The target is a CheY-like chemotaxis protein from Alphaproteobacteria: MLQTTRNLILVEDEPLLAMMLGQTVQELGWIIDGTAYTEAGAYDLLSKCHPKLALLDLHLGATTSLAIASACRDRHIPVVFMTGYTARDIPPQCGDAPIVSKPFSSDELERAIARATENSAT

The starting binder is a nanobody, numbered sequentially along its chain: QVQLQESGGGLVQAGGSLRLSCTTSGLISLIKVGSWFRQAPGEEREFVGAILRTSDITDYADSVKGRFTISRDNAKNTFYLQMNSLKTEDTAVYYCAALARRGARSPELITYWGQGTQVTVSS

Modelled complex:
Amino acid sequence: MLQTTRNLILVEDEPLLAMMLGQTVQELGWIIDGTAYTEAGAYDLLSKCHPKLALLDLHLGATTSLAIASACRDRHIPVVFMTGYTARDIPPQCGDAPIVSKPFSSDELERAIARATENSAT
Amino acid sequence: QVQLQESGGGLVQAGGSLRLSCTTSGLISLIKVGSWFRQAPGEEREFVGAILRTSDITDYADSVKGRFTISRDNAKNTFYLQMNSLKTEDTAVYYCAALARRGARSPELITYWGQGTQVTVSS
Repeated sequence: MLQTTRNLILVEDEPLLAMMLGQTVQELGWIIDGTAYTEAGAYDLLSKCHPKLALLDLHLGATTSLAIASACRDRHIPVVFMTGYTARDIPPQCGDAPIVSKPFSSDELERAIARATENSAT
Repeated sequence: QVQLQESGGGLVQAGGSLRLSCTTSGLISLIKVGSWFRQAPGEEREFVGAILRTSDITDYADSVKGRFTISRDNAKNTFYLQMNSLKTEDTAVYYCAALARRGARSPELITYWGQGTQVTVSS
């Protein structure tokens, strides 16, 4: 039984990775309010949930999660971005949000979550 | 270093049932998620459902919920797809897929694919 208010949303367009990441964050003590595979689904989750963290894949097929991240910032929800294997410039719209590069370990994800939630202690 | 082989495909009448098997071999301890996808002619490959290798947590596409069930038998290194109440729109090549670590020392996850098995649902 979880006794925490550590709840998150996960936005990831690859369903197998989303399932695996969901298990990982639950093992780290988080409750998953919901998982979205699209930008529209993510907006729907934000309208129904009050998460303490958003895990966002930077690229959602042909679009990005930058608008979702902006909506999270407006709601004071910390964000962790996950990005693809190939290196490239990080869009400035990511701001100070931690970014983990795929492939990443559960330890790397945990550290990024800690950084994101530490910075939101206002 | 993971190999997947599907079996059990075939021709079935609408309303019927079929069970697909996916036998895994090689470094199977690297597998995190077992799954099924399908692809009809001229369409993109579509997620059907998945199961975690080490727990009973499953997920399904909305189009198959309540009709399809994924299970596993870790003693036989096999994932199953039980398909009930089949419809003509379920006609497709069905692929077994596994999300697994690339190697024992690698954090990288890659998807291994089977060769596919044809399921044809006739009216």

All structures and binding effects here are computed, and would need experiments to confirm them.

## Mutant 1

Q: The binder's CDR3 residue Pro107 only grazes target Pro103. Does Pro107Leu make a better or a worse binder?

A: A better one, by prediction. Leucine packs against target Pro103, Phe104 and Ser105, probably because its longer nonpolar side chain covers more of this loop. This mutant becomes the reference, the best design so far, on which further mutations are made.

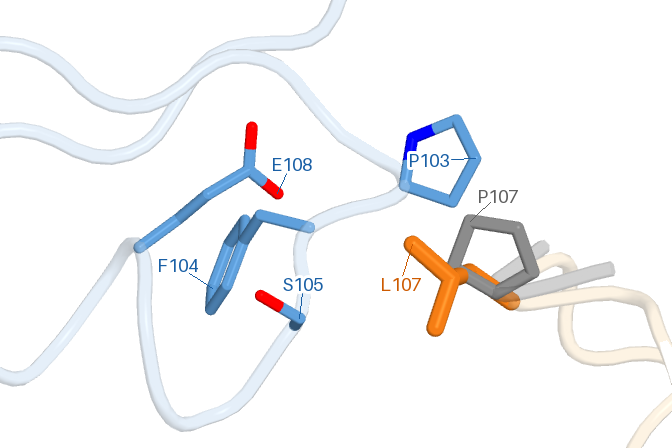
Pro107Leu, with the old side chain gray, the new one orange, and target Pro103, Phe104, Ser105 and Glu108 blue. The close-ups each come from a single predicted structure, whose polar contacts are dashed; the discussion ignores those that don't recur across predictions.

## Mutant 2

Q: Binder Asp59, in CDR2, rests against target Met19 and hydrogen-bonds to target Tyr37. What consequence does Asp59Val have?

A: Predicted binding becomes much weaker, and no reliable pose emerges. Valine's side chain cannot hydrogen-bond, so losing the link to Tyr37 is a likely cause.

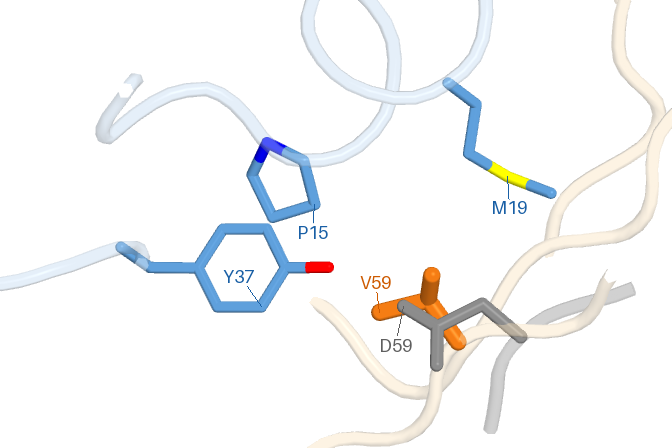
Asp59Val beside target Pro15, Met19 and Tyr37.

## Mutant 3

Q: In the binder's CDR2, Leu52 lies against target Met19 and Gln23, while Asp59 engages target Met19 and Tyr37. How would binding shift with Leu52Phe and Asp59Phe?

A: It is predicted to weaken greatly. The binder docks differently, with Phe52 on target Met20 and Pro103, and Phe59 on target Met20 and Phe104. The two rings may not fit the original arrangement.

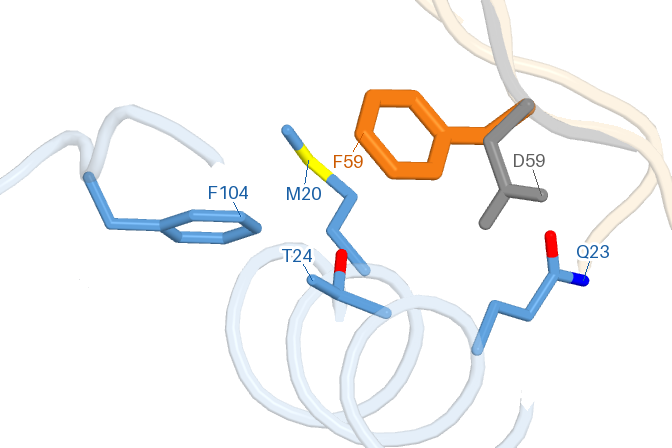
Asp59Phe with target Met20, Gln23, Thr24 and Phe104, the old binder overlaid on the new pose.

## Mutant 4

Q: Binder Leu52 contacts target Met19 and Gln23, and its CDR2 neighbor Ile57 brushes target Met19 and Gln26. Is the Leu52Trp, Ile57Glu mutant likely to gain or lose affinity?

A: It is expected to lose a great deal, and cannot be placed with confidence. Tryptophan's bulk or a new charge near the nonpolar Met19 could be responsible.

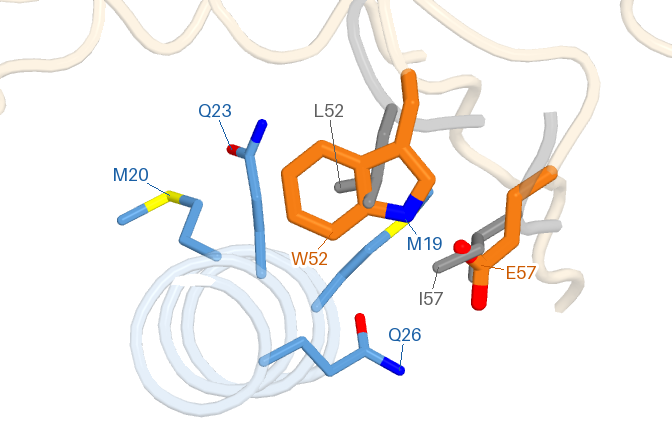
Leu52Trp and Ile57Glu with target Met19, Met20, Gln23 and Gln26.

## Mutant 5

Q: Binder Ser35, in CDR1, sits against target Leu16, and binder Asp59 meets target Met19 and Tyr37. Do Ser35Val and Asp59Met make a better or a worse binder?

A: A far worse one in the prediction, with no dependable pose. Methionine cannot stand in for the carboxylate at Tyr37, though the valine may also contribute.

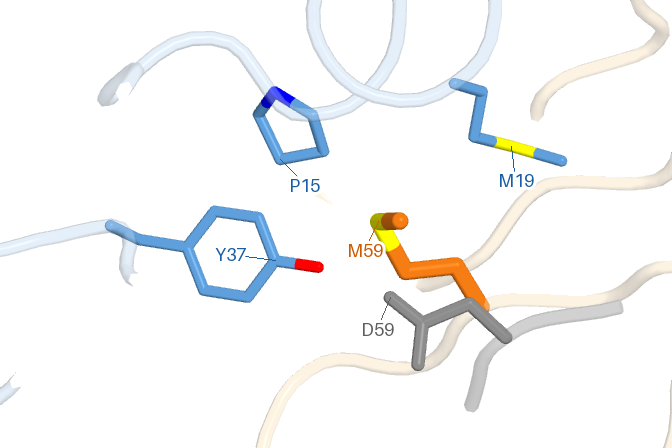
Asp59Met beside target Pro15, Met19 and Tyr37.

## Mutant 6

Q: What consequence does Ser35Leu have, given that the binder's serine touches target Leu16?

A: Computed binding becomes much weaker, and the pose is uncertain. Pairing two leucines looks attractive, but there is probably too little room.

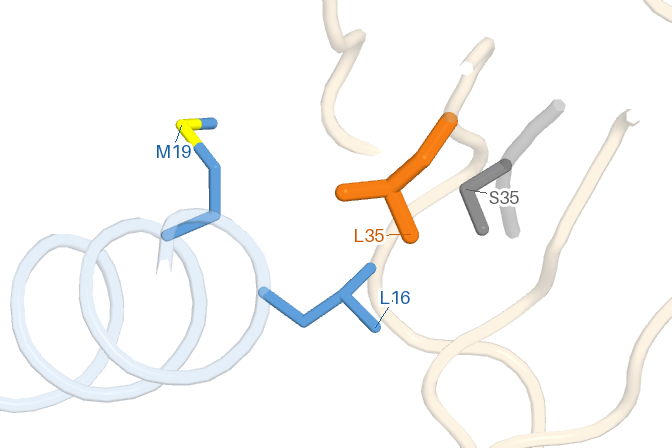
Ser35Leu with target Leu16 and Met19.

## Mutant 7

Q: The binder's CDR2 residues Ile51 and Thr58 hardly reach target Met19. How would binding shift with Ile51Tyr and Thr58Met?

A: It is predicted to weaken sharply, leaving no convincing pose. Such marginal contacts do not explain the loss; the larger side chains may disturb CDR2 itself.

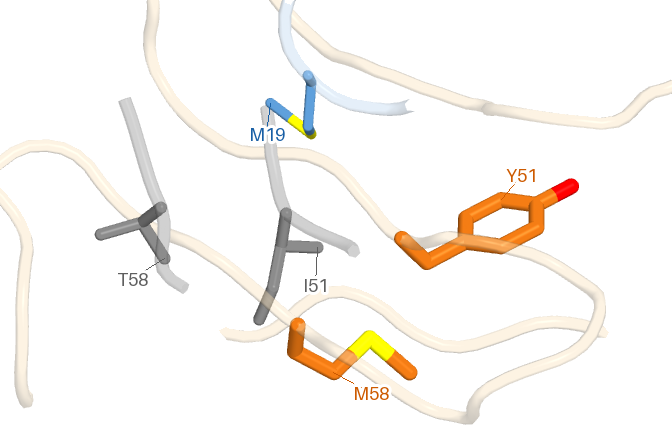
Ile51Tyr and Thr58Met near target Met19.

## Mutant 8

Q: Binder Ser35 abuts target Leu16. Is a mutant carrying Ser35Val alone likely to gain or lose affinity?

A: A large loss is predicted, again without a trustworthy pose. Valine is thus harmful even with binder Asp59 intact, suggesting that modest extra bulk already crowds Leu16.

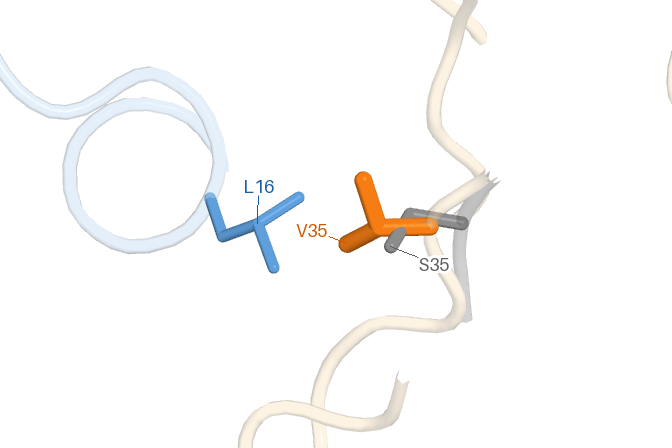
Ser35Val overlaid on the earlier design's pose, beside target Leu16.

## Mutant 9

Q: Binder Ser35 touches target Leu16, while Gly103 in CDR3 makes no lasting target contact. Do Ser35Gly and Gly103Ser make a better or a worse binder?

A: A better one, as modelled. Gly35 only skims Leu16, Ser103 stays unengaged, and binder Leu99 gains contact with target Leu17. Removing a side chain may let the target helix settle closer, consistent with the valine and leucine results, although neither mutation is tested alone. Both join Pro107Leu in the new reference.

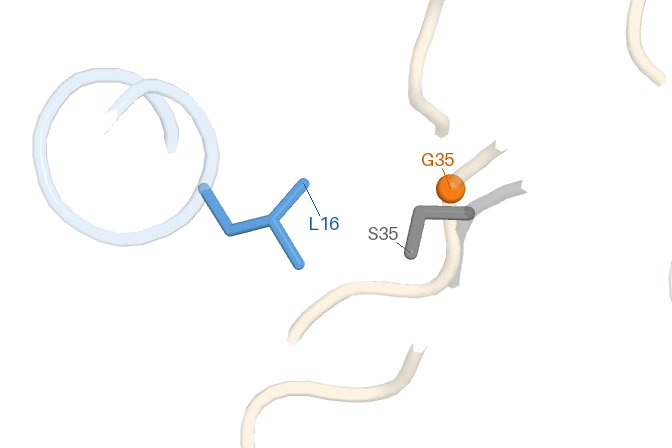
Ser35Gly beside target Leu16.

## Mutant 10

Q: Binder Ser55, in CDR2, grazes target Gln23, and Leu99, in CDR3, covers target Leu16, Leu17 and Met20. What consequence do Ser55Val and Leu99Ile have?

A: Predicted binding becomes weaker. Val55 still only grazes Gln23, while Ile99 keeps both leucines but loses Met20. Isoleucine branches nearer the backbone, which may suit this patch less well.

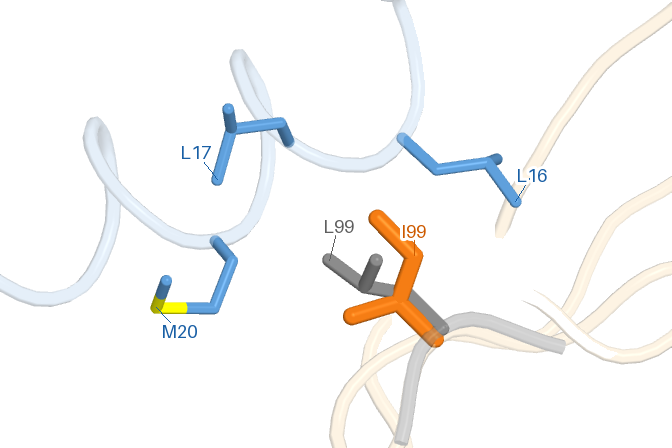
Leu99Ile with target Leu16, Leu17 and Met20.

## Mutant 11

Q: Binder Leu52 leans on target Met19 and Gln23. How would binding shift with Leu52Tyr?

A: It is predicted to weaken greatly. Tyrosine keeps both contacts and adds hydrogen bonding to the target backbone there, so the contacts do not explain the result. A large ring may be costly to accommodate against this helix.

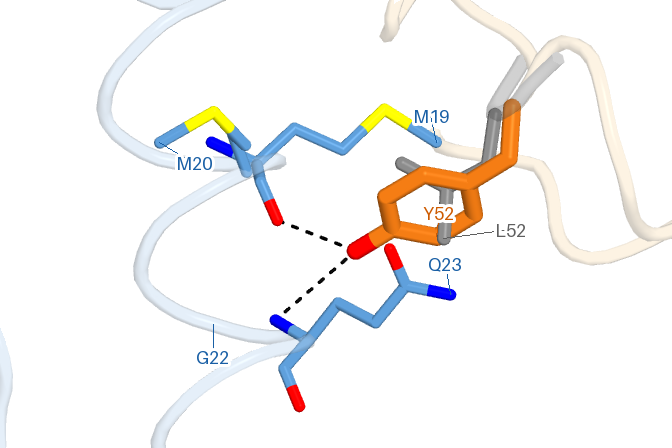
Leu52Tyr with target Met19, Met20, Gly22 and Gln23.

## Mutant 12

Q: Binder Leu52 contacts target Met19 and Gln23, and Ala97, in CDR3, just reaches target Leu16. Is the Leu52Trp, Ala97Ile mutant likely to gain or lose affinity?

A: It is expected to lose heavily, and no reliable pose is found. Every mutant with a ring at position 52 has fared badly, though isoleucine could also crowd Leu16.

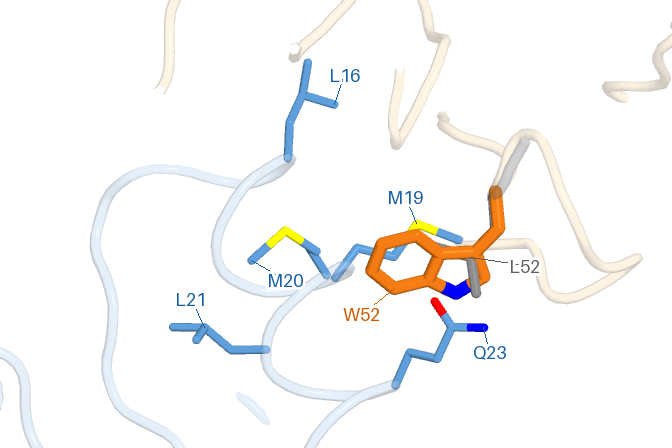
Leu52Trp overlaid on the earlier design's pose, with target Leu16, Met19, Met20, Leu21 and Gln23.

## Mutant 13

Q: Binder Arg101, in CDR3, has no consistent target contact. Does Arg101Lys make a better or a worse binder?

A: Neither; predicted binding stays comparable. Lysine preserves the charge and likewise finds no steady partner, which probably explains why. The reference keeps arginine.

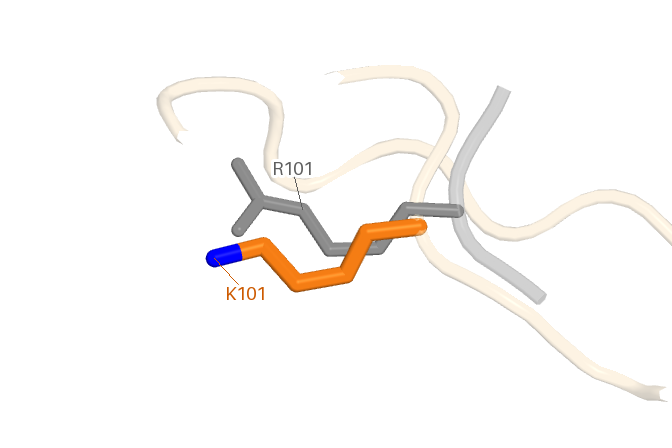
Arg101Lys, with no target residue close enough to draw.

## Mutant 14

Q: In the binder's CDR3, Glu108 brushes target Pro103 and Leu109 rests on target Met20. What consequence do Glu108Lys and Leu109Tyr have?

A: Computed binding becomes weaker. Both new side chains pack against Pro103, and tyrosine retains Met20, so the contacts offer no explanation. The charge reversal or the larger ring might unsettle CDR3.

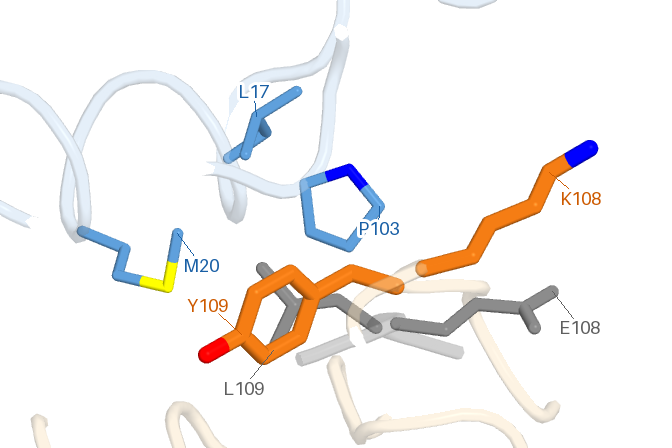
Glu108Lys and Leu109Tyr with target Leu17, Met20 and Pro103.

## Mutant 15

Q: Binder Ala104, in CDR3, makes no persistent target contact. How would binding shift with Ala104Phe?

A: It is not expected to shift. The ring does not engage the target either, so it presumably buries nothing useful. The reference keeps alanine.

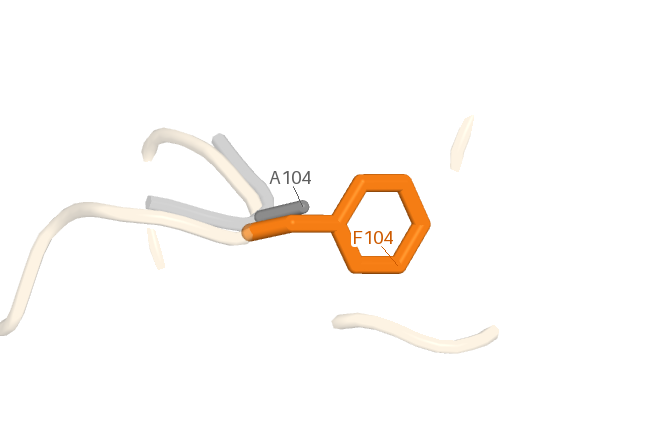
Ala104Phe, with no target residue near enough to show.

## Mutant 16

Q: Binder Leu107 spans target Pro103, Phe104 and Ser105. Is the Leu107Ile mutant likely to gain or lose affinity?

A: Likely neither; predicted affinity holds. Isoleucine keeps those contacts, although binder Leu109 loses target Met20. The target loop seems to accept either aliphatic shape, and leucine stays in the reference.

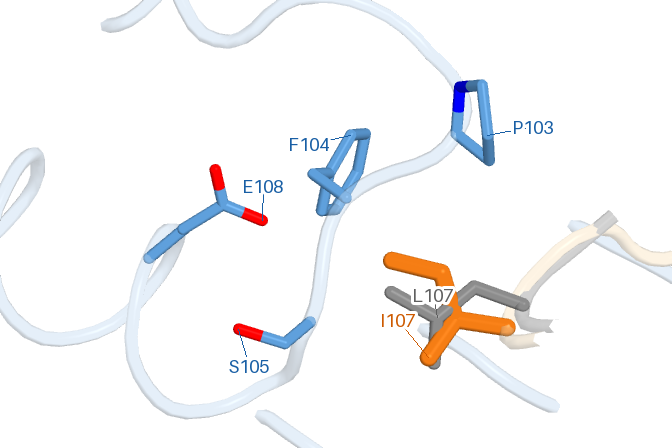
Leu107Ile with target Pro103, Phe104, Ser105 and Glu108.

## Mutant 17

Q: Binder Ile51 skims target Met19, while binder Leu99 covers target Leu16, Leu17 and Met20. Do Ile51Leu and Leu99Ser make a better or a worse binder?

A: A much worse one, by prediction. Leu51 remains marginal, Ser99 keeps only Leu16, the pose shifts, and binder Leu107 loses target Pro103. Serine is probably too small and polar for this hydrophobic patch.

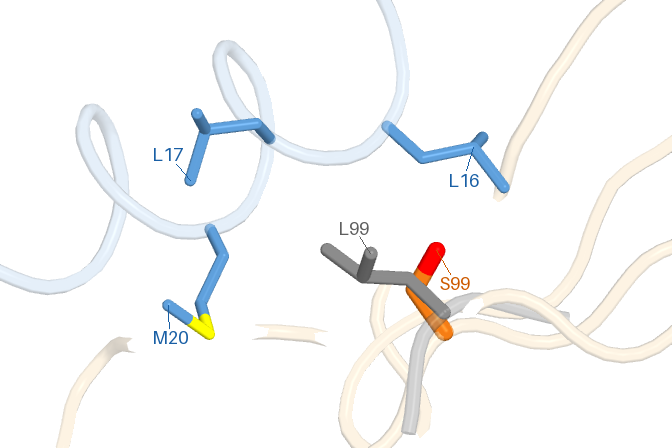
Leu99Ser with target Leu16, Leu17 and Met20.

## Mutant 18

Q: In the binder's CDR3, Leu107 lies along target Pro103, Phe104 and Ser105, and Thr111 grazes target Leu16. What consequence do Leu107Asp and Thr111Val have?

A: Predicted binding becomes weaker. Asp107 retains only Pro103, Val111 meets target Glu14, and the backbone of binder Leu109 gains a hydrogen bond to target Tyr85. These additions apparently fail to offset placing a short, charged side chain on a largely nonpolar loop.

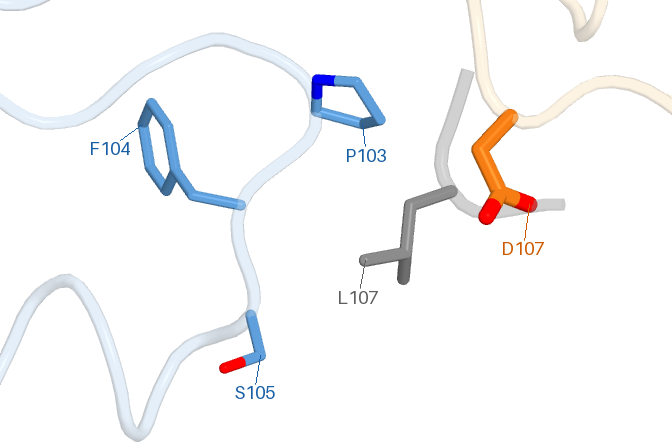
Leu107Asp with target Pro103, Phe104 and Ser105.

## What the predictions favor

The best design carries Ser35Gly, Gly103Ser and Pro107Leu: QVQLQESGGGLVQAGGSLRLSCTTSGLISLIKVGGWFRQAPGEEREFVGAILRTSDITDYADSVKGRFTISRDNAKNTFYLQMNSLKTEDTAVYYCAALARRSARSLELITYWGQGTQVTVSS

It is predicted to bind far better than the starting nanobody, with moderate confidence in the modelled interface.

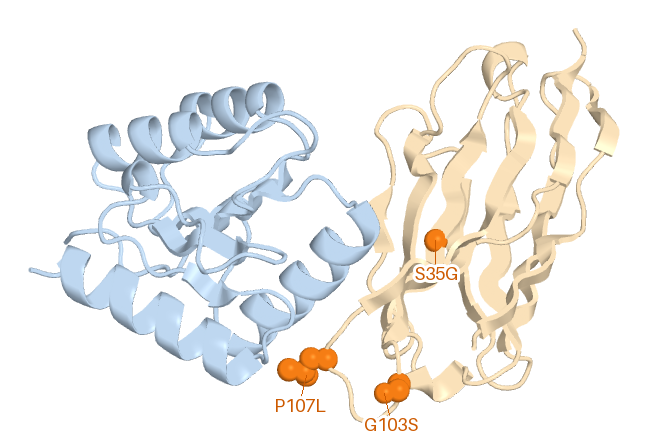
The final complex, with the target pale blue, the binder pale orange and the side chains that differ from the start as orange spheres.

The predictions favor aliphatic side chains on two target surfaces. On the helix, binder Leu99 covers target Leu16, Leu17 and Met20, and binder Leu52 covers target Met19 and Gln23, with further packing from the binder's Lys32, Val33, Phe37, Phe47 and Leu109. On the target loop from Pro103 to Ser105, leucine or isoleucine serves at binder position 107. The predictions also favor keeping binder Asp59, the hydrogen-bond partner of target Tyr37, and a very small residue at position 35, facing target Leu16.

In the binder, they argue against added bulk at 35, aromatic rings at 52 and nonpolar replacements at 59. Paired mutations also cast doubt on isoleucine or serine at 99 and aspartate at 107. Positions 101 and 104 tolerate the changes tried but gain nothing from them.